# Variants of a minibinder against DNA polymerase III subunit chi

Target, DNA polymerase III subunit chi from Alphaproteobacteria: MSEVLFYHLDRQPLESVLPGLLEKCIERGWRTVVQFGSEERLDAIDAHLWTWRDDGFLPHGTAKDGHAALQPVWLTAGDDNPNGATVRFVADGAGLPDPAGYQRVVMLFDGNDNEAVDRARAAWKQAKGAGHETTYWQQSDRGGWERKG

Starting binder, 94 residues: SRYRRERIAELKKVFVKVFRAILNQGTEETEITADKLMPLIFYTLRVLSKKEPKIVDRLIDEVKEILDKIDLNNVTIKSIDEARDKIKDLLENN

Predicted starting complex, target first:
């Protein structure tokens, strides 16, 4: 069984949330892949990860960089897993993969986009029904994250 | 500050050049060499993030100069160790 996490982004955009999650994965020695719904979003996040925080280092690569098998973090607009990631992030409208291929799958979605919320909640019900351990986080009015399920 | 973040990002890109040069070699020592580089990167960035603004700009340039001396056509464990020693000496004395 895999762990499936849902991040309902109300207050903070993807750019504010994703880097910290990736940093924790890198610190734990977990390889990650991040799937975006568009090349434009992939390119924006790629650039952002280099300047995110002075003492933060998020080594990562894209198809333009190559050497996928050696990258601790791989960014893609496709459904590939060329760096052997055990944790897969999906963002920017990318669909949730079959969790069985990963130890952990994380969906980050725009809480201000009703279609994105509906899709995430449907995926959440499906993951529960398939017997995966699920966690649903939503940003609180006071900052931080509240578990809604 | 924004200026400081951009200067640190420049240094990160130099570290990435070294990291990717190691990956391009594809030798039996590639993983070990990369594993030695990662702690150096984290140490360097952590120390620089705490330095006074007056001197951090110069220290970034000096670290870049040390890294620029690494032969990107043949990155070795020894070359990473030597860079580490020079960077530690620089940062501990400033």
């Amino acid at each position: 069984m895999s762990e499936v996490l849902f991040y309902h982004l109300d207050r903070q955009p993807l750019e504010s949330v994703l880097p910290g999650l990736l940093e924790k994965c890198i610190e734990r020695g977990w390889r990650t892949v991040v799937q975006f719904g568009s090349e434009e979003r992939l390119d924006a996040i790629d650039a952002h990860l280099w300047t995110w925080r002075d003492d933060g280092f998020l080594p990562h690569g894209t198809a333009k960089d190559g050497h996928a098998a050696l990258q601790p973090v791989w960014l893609t607009a496709g459904d590939d897993n060329p760096n052997g990631a055990t944790v897969r992030f999906v963002a920017d409208g990318a669909g949730l993969p079959d969790p069985a291929g990963y130890q952990r799958v994380v969906m980050l979605f725009d809480g201000n986009d009703n279609e994105a919320v509906d899709r995430a909640r449907a995926a959440w019900k499906q993951a529960k029904g398939a017997g995966h351990e699920t966690t649903y986080w939503q940003q609180s009015d006071r900052g931080g994250w509240e578990r809604k399920g | 500050s924004r200026y400081r973040r951009e200067r640190i990002a420049e240094l990160k890109k130099v570290f990435v050049k070294v990291f990717r040069a190691i990956l391009n070699q594809g030798t039996e020592e590639t993983e070990i060499t990369a594993d030695k580089l990662m702690p150096l990167i984290f140490y360097t960035l952590r120390v620089l993030s705490k330095k006074e603004p007056k001197i951090v700009d110069r220290l970034i340039d000096e670290v870049k100069e040390i890294l620029d001396k690494i032969d990107l056509n043949n990155v070795t464990i020894k070359s990473i160790d030597e860079a580490r020693d020079k960077i530690k000496d620089l940062l501990e004395n400033n």

The site on the target comprises helical residues W50, T51 and L70, a loop stretch from R53 to H60, and further loop residues including H67, Q71 and P72. The binder meets it with helices 1 and 2. All structures and outcomes here are computed predictions that have not been tested by experiment.

Each variant is made from and compared with the reference, the best design so far, which is initially the starting binder. Edits always name binder residues.

1. I8V and L23I change two helix 1 residues: I8 lies against target D54, and L23 against target L70. Provided both edits are present, the binder's hold is predicted to loosen. The variant has no reliable pose, so its contacts cannot explain the loss, and neither edit can be blamed alone.

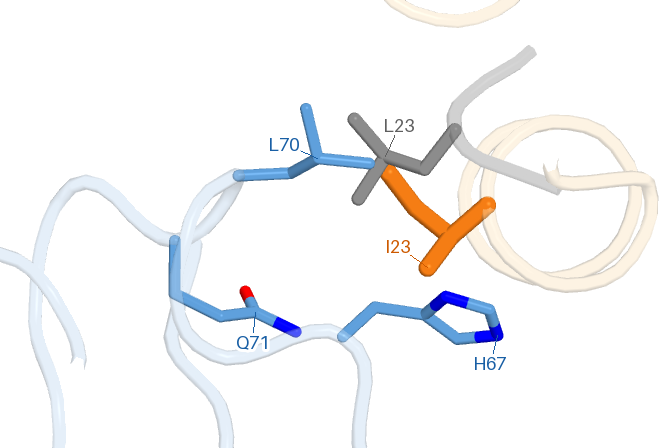
L23I is shown near target H67, L70 and Q71, with the old side chain gray, the new one orange and target residues blue. Throughout, dashed lines are the polar contacts of just the one model drawn; the description keeps to bonds found in a majority of the models.

2. K12Y replaces a helix 1 lysine that rests on target W50 and hydrogen bonds to the backbone of target W50, R53 and G56. Given this edit, the model expects diminished binding. It cannot place the variant with confidence. A lysine ammonium group can serve several backbone carbonyls at once, which tyrosine probably cannot imitate.

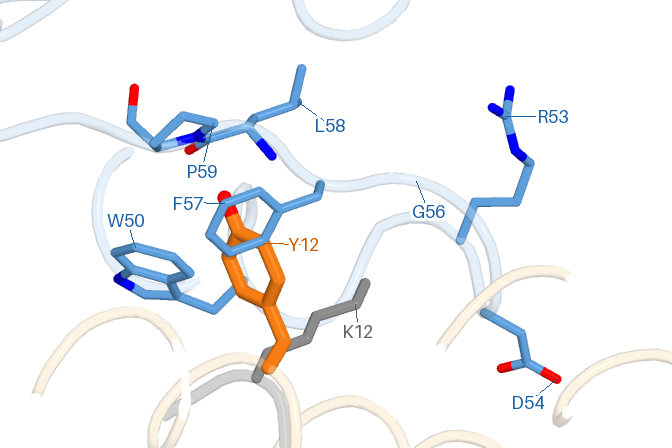
K12Y is laid onto the earlier design's pose, near target W50, R53, G56 and F57.

3. L45S changes a helix 2 leucine that touches target D55 and F57. The predicted effect on binding is negative. No dependable pose emerges, but small, polar serine presumably gives up the nonpolar cover that leucine offers target F57.

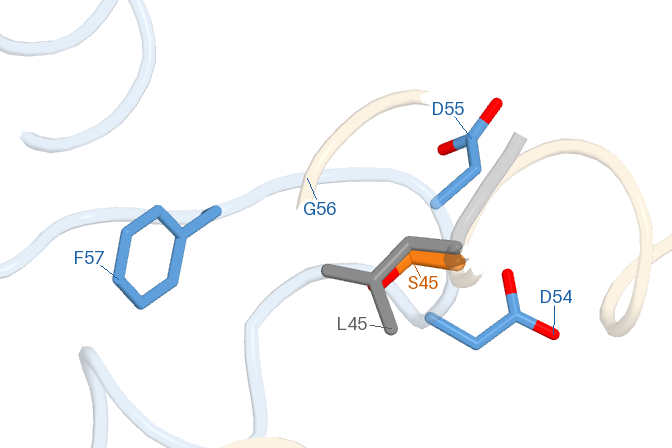
L45S is shown with target D54, D55, G56 and F57.

4. L45Y puts an aromatic ring in place of the same leucine beside target D55 and F57. Here the edit lowers predicted binding, and the starting binder remains the reference. The pose is again uncertain. Taken with serine, tyrosine suggests that this position needs a nonpolar side chain of moderate size.

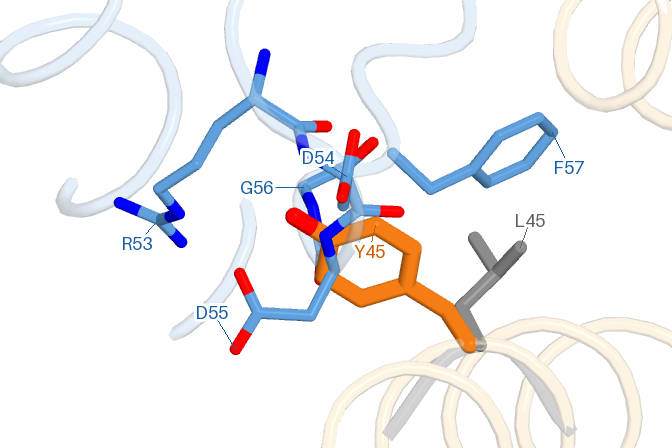
L45Y is laid onto the earlier design's pose, beside the target loop from R53 to F57.

5. I8F changes the helix 1 isoleucine that lies against target D54. Basically, the edit pushes modelled binding sharply upward, and this variant becomes the reference. F8 still touches target D54, and binder K12 gains a hydrogen bond to that residue's backbone. The broad ring may seat the loop better around the lysine.

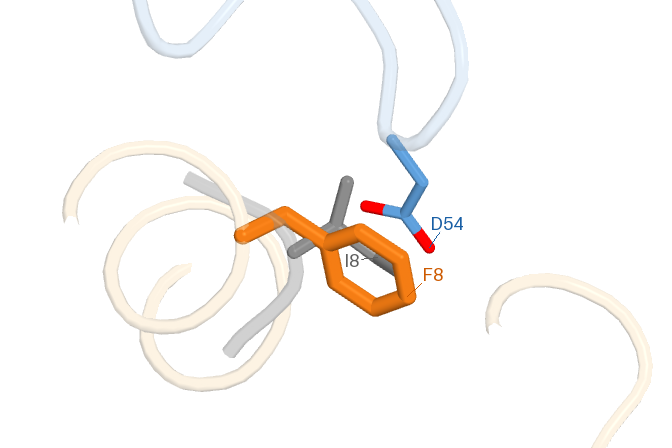
I8F is shown beside target D54.

6. F8L exchanges that ring on target D54 for a branched aliphatic side chain. If the edit goes ahead, the reference is expected to remain by far the better binder. L8 still reaches target D54, but binder R4 loses its contact and salt bridge there. Since isoleucine also trails phenylalanine, ring size or shape probably matters more than hydrophobicity alone.

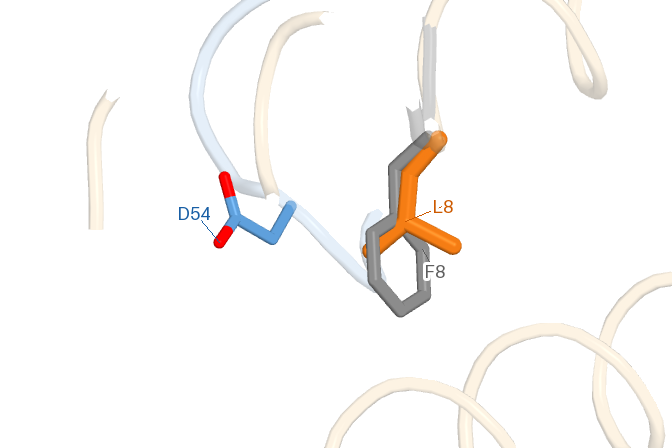
F8L is shown beside target D54, with the old binder laid onto the new pose.

7. E6R reverses the charge of a helix 1 residue that only grazes target T51. With this edit present, the binder's modelled hold loosens greatly. R6 makes no lasting target contact, binder R5 comes off target T51, and binder A9 and K12 no longer lean on target W50. Another positive charge next to binder R4 and R5 may disturb how the helix sits.

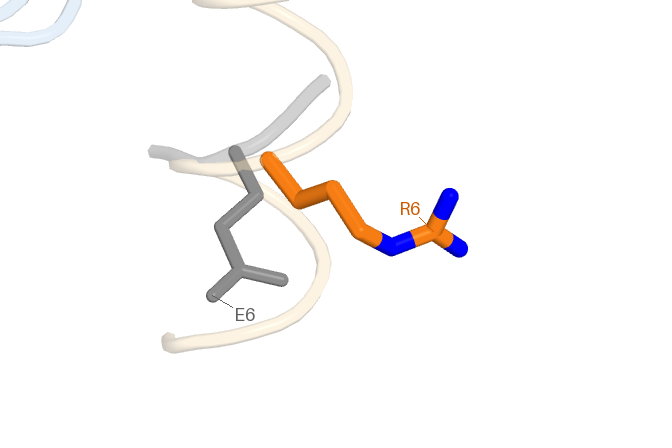
E6R is shown with no target residue close enough to draw.

8. V16H and F19L both fall in helix 1, where V16 touches target W50 and F57, and F19 has no consistent target contact. Given the pair, the model expects improved binding, and both edits enter the reference. H16 keeps valine's partners, reaches target P59 and hydrogen bonds to target Q71, while L19 makes no firm contact. Histidine's mix of flat ring and polar nitrogens plausibly helps, though the edits are not tested separately.

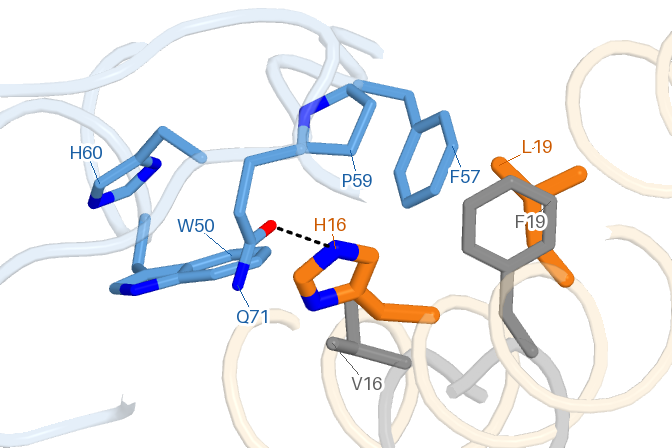
V16H and F19L are shown with target W50, F57, P59, H60 and Q71.

9. R5Y replaces a helix 1 arginine that rests against target T51. The computed effect on binding is about neutral, so the reference stands. Y5 touches target T51 and also D54, but the added contact brings no evident benefit.

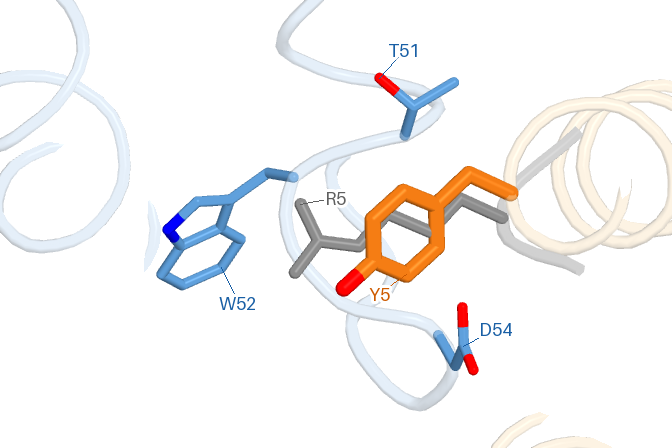
R5Y is shown with target T51, W52 and D54.

10. R5V changes that same arginine on target T51, and R46K changes a helix 2 residue that just brushes target D55. Here the edits keep predicted binding roughly steady and are not carried forward. V5 and K46 retain those contacts, although binder R4 no longer presses against target D54. Position 5 seems to need neither charge nor length.

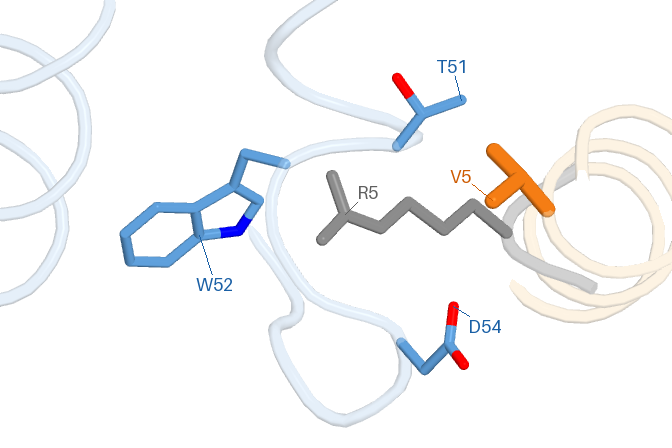
R5V is shown with target T51, W52 and D54.

11. K12H replaces the lysine that now hydrogen bonds to the backbone of target W50, R53, D54 and G56 and lies against target W50 and F57. The edit pushes predicted binding steeply downward. The model finds no trustworthy pose. Histidine is shorter and mostly uncharged, so like tyrosine it probably cannot reproduce lysine's backbone bonds.

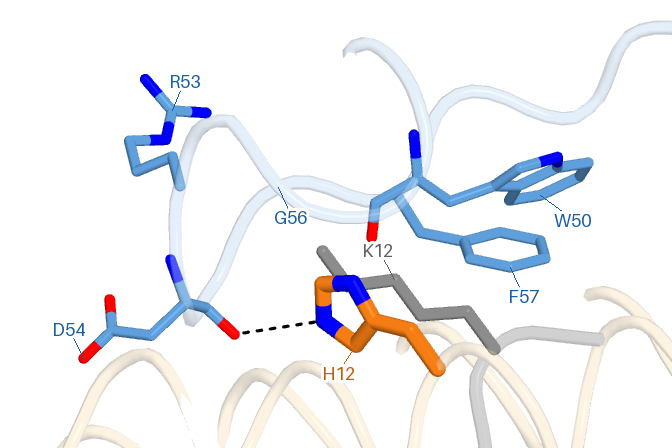
K12H is shown with target W50, R53, D54, G56 and F57.

12. R20M changes a helix 1 arginine that forms a salt bridge with target D65 in the starting binder but only skims target H67, L70 and Q71 in the reference. If the edit goes ahead, the reference is predicted to be far outperformed, so this variant takes its place. M20 settles against target H67 and Q71, while binder R4 loses its packing against target D54. A flexible, uncharged chain likely fits this patch better than arginine does.

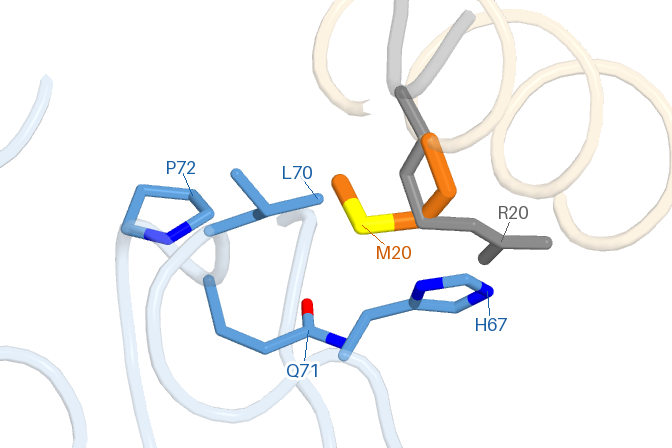
R20M is shown with target H67, L70, Q71 and P72.

13. N24M replaces a helix 1 asparagine that touches target L70. Provided the edit is present, the binder's hold is expected to stay about the same, and the reference keeps N24. M24 reaches target H67 as well as L70, perhaps adding little because binder M20 already covers that histidine.

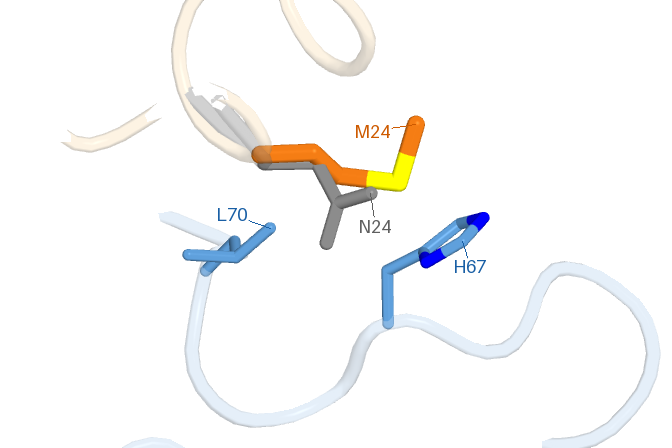
N24M is shown with target H67 and L70.

14. L23M and L45R change the helix 1 leucine on target L70 and the helix 2 leucine on target D55. Given both, the model expects greatly diminished binding. M23 stays on target L70, while R45 shifts to target D54 and hydrogen bonds to its backbone. Binder F15 loses target F57, and binder M20 loses target Q71. Arginine is the likelier cause, since other replacements of L45 also fare poorly, but it is not isolated here.

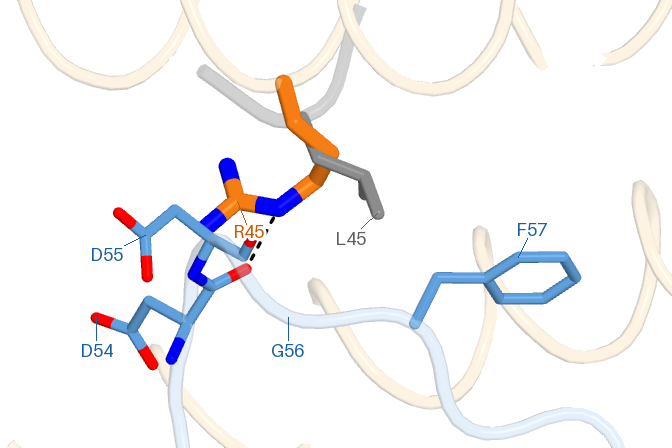
L45R is shown with target D54, D55, G56 and F57.

15. R4K and I41V change the helix 1 arginine that forms a salt bridge with target D54 and a helix 2 isoleucine against target F57. Their predicted effect on binding is roughly neutral, and neither is kept. K4 preserves the salt bridge and V41 the contact, probably because each retains the chemistry of the old residue.

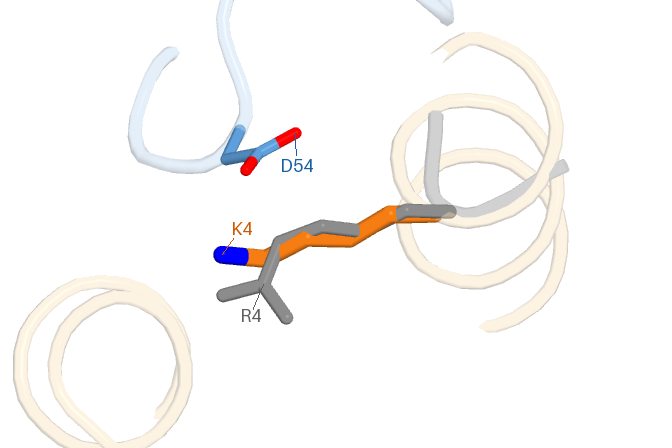
R4K is shown beside target D54.

16. E6M puts an uncharged side chain in place of the glutamate that grazes target T51. Here the edit keeps modelled binding about steady, leaving the reference unchanged. M6 touches target T51 just as lightly, and binder F15 loses contact with target F57. This suggests that E6R suffers from adding arginine more than from removing glutamate.

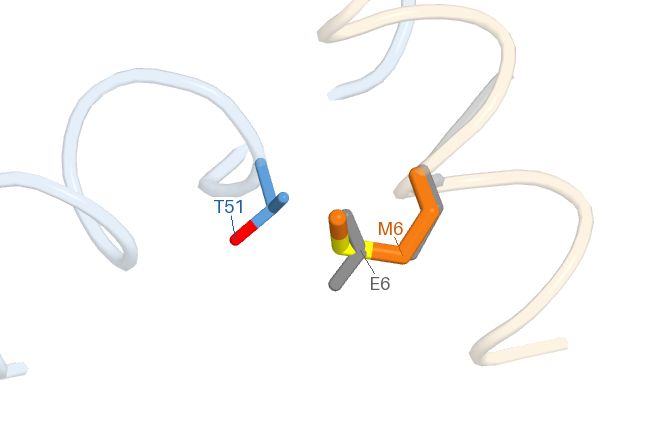
E6M is shown beside target T51.

The best design overall carries I8F, V16H, F19L and R20M. It has a confidently modelled interface and is predicted to bind far better than the starting binder.

Final binder: SRYRRERFAELKKVFHKVLMAILNQGTEETEITADKLMPLIFYTLRVLSKKEPKIVDRLIDEVKEILDKIDLNNVTIKSIDEARDKIKDLLENN

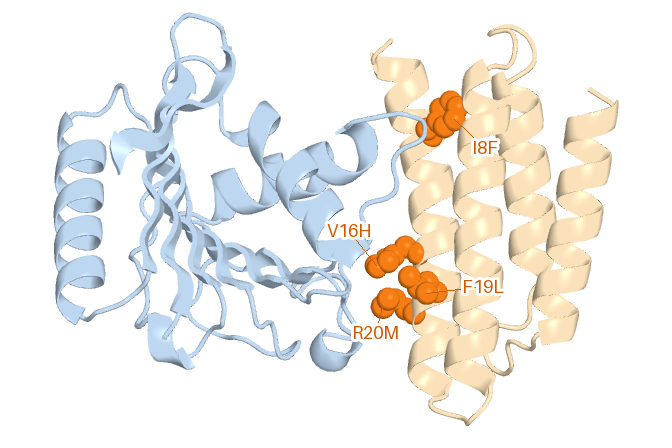
The final complex is shown with the target pale blue, the binder pale orange and the side chains that differ from the start as orange spheres.

The predictions favor a binder that grips the target's loop backbone and covers the aromatic residues beside it. They prefer lysine at binder position 12 to bond with that backbone, phenylalanine at 8 against target D54, and methionine at 20 against target H67 and Q71. Histidine at 16 is favored together with leucine at 19: in the final model both touch target P59, and H16 hydrogen bonds to target Q71 and the backbone of target H60. On helix 2, nonpolar M38, I41 and F42 cover target F57, and leucine is preferred at 45 beside target D55.

Binder positions 4, 5, 24, 41 and 46 tolerate the replacements tried, and added contacts at 5 or 24 bring no clear predicted gain. The predictions disfavor aliphatic residues in place of F8, rings in place of K12, arginine at 6, and serine, tyrosine or probably arginine at 45.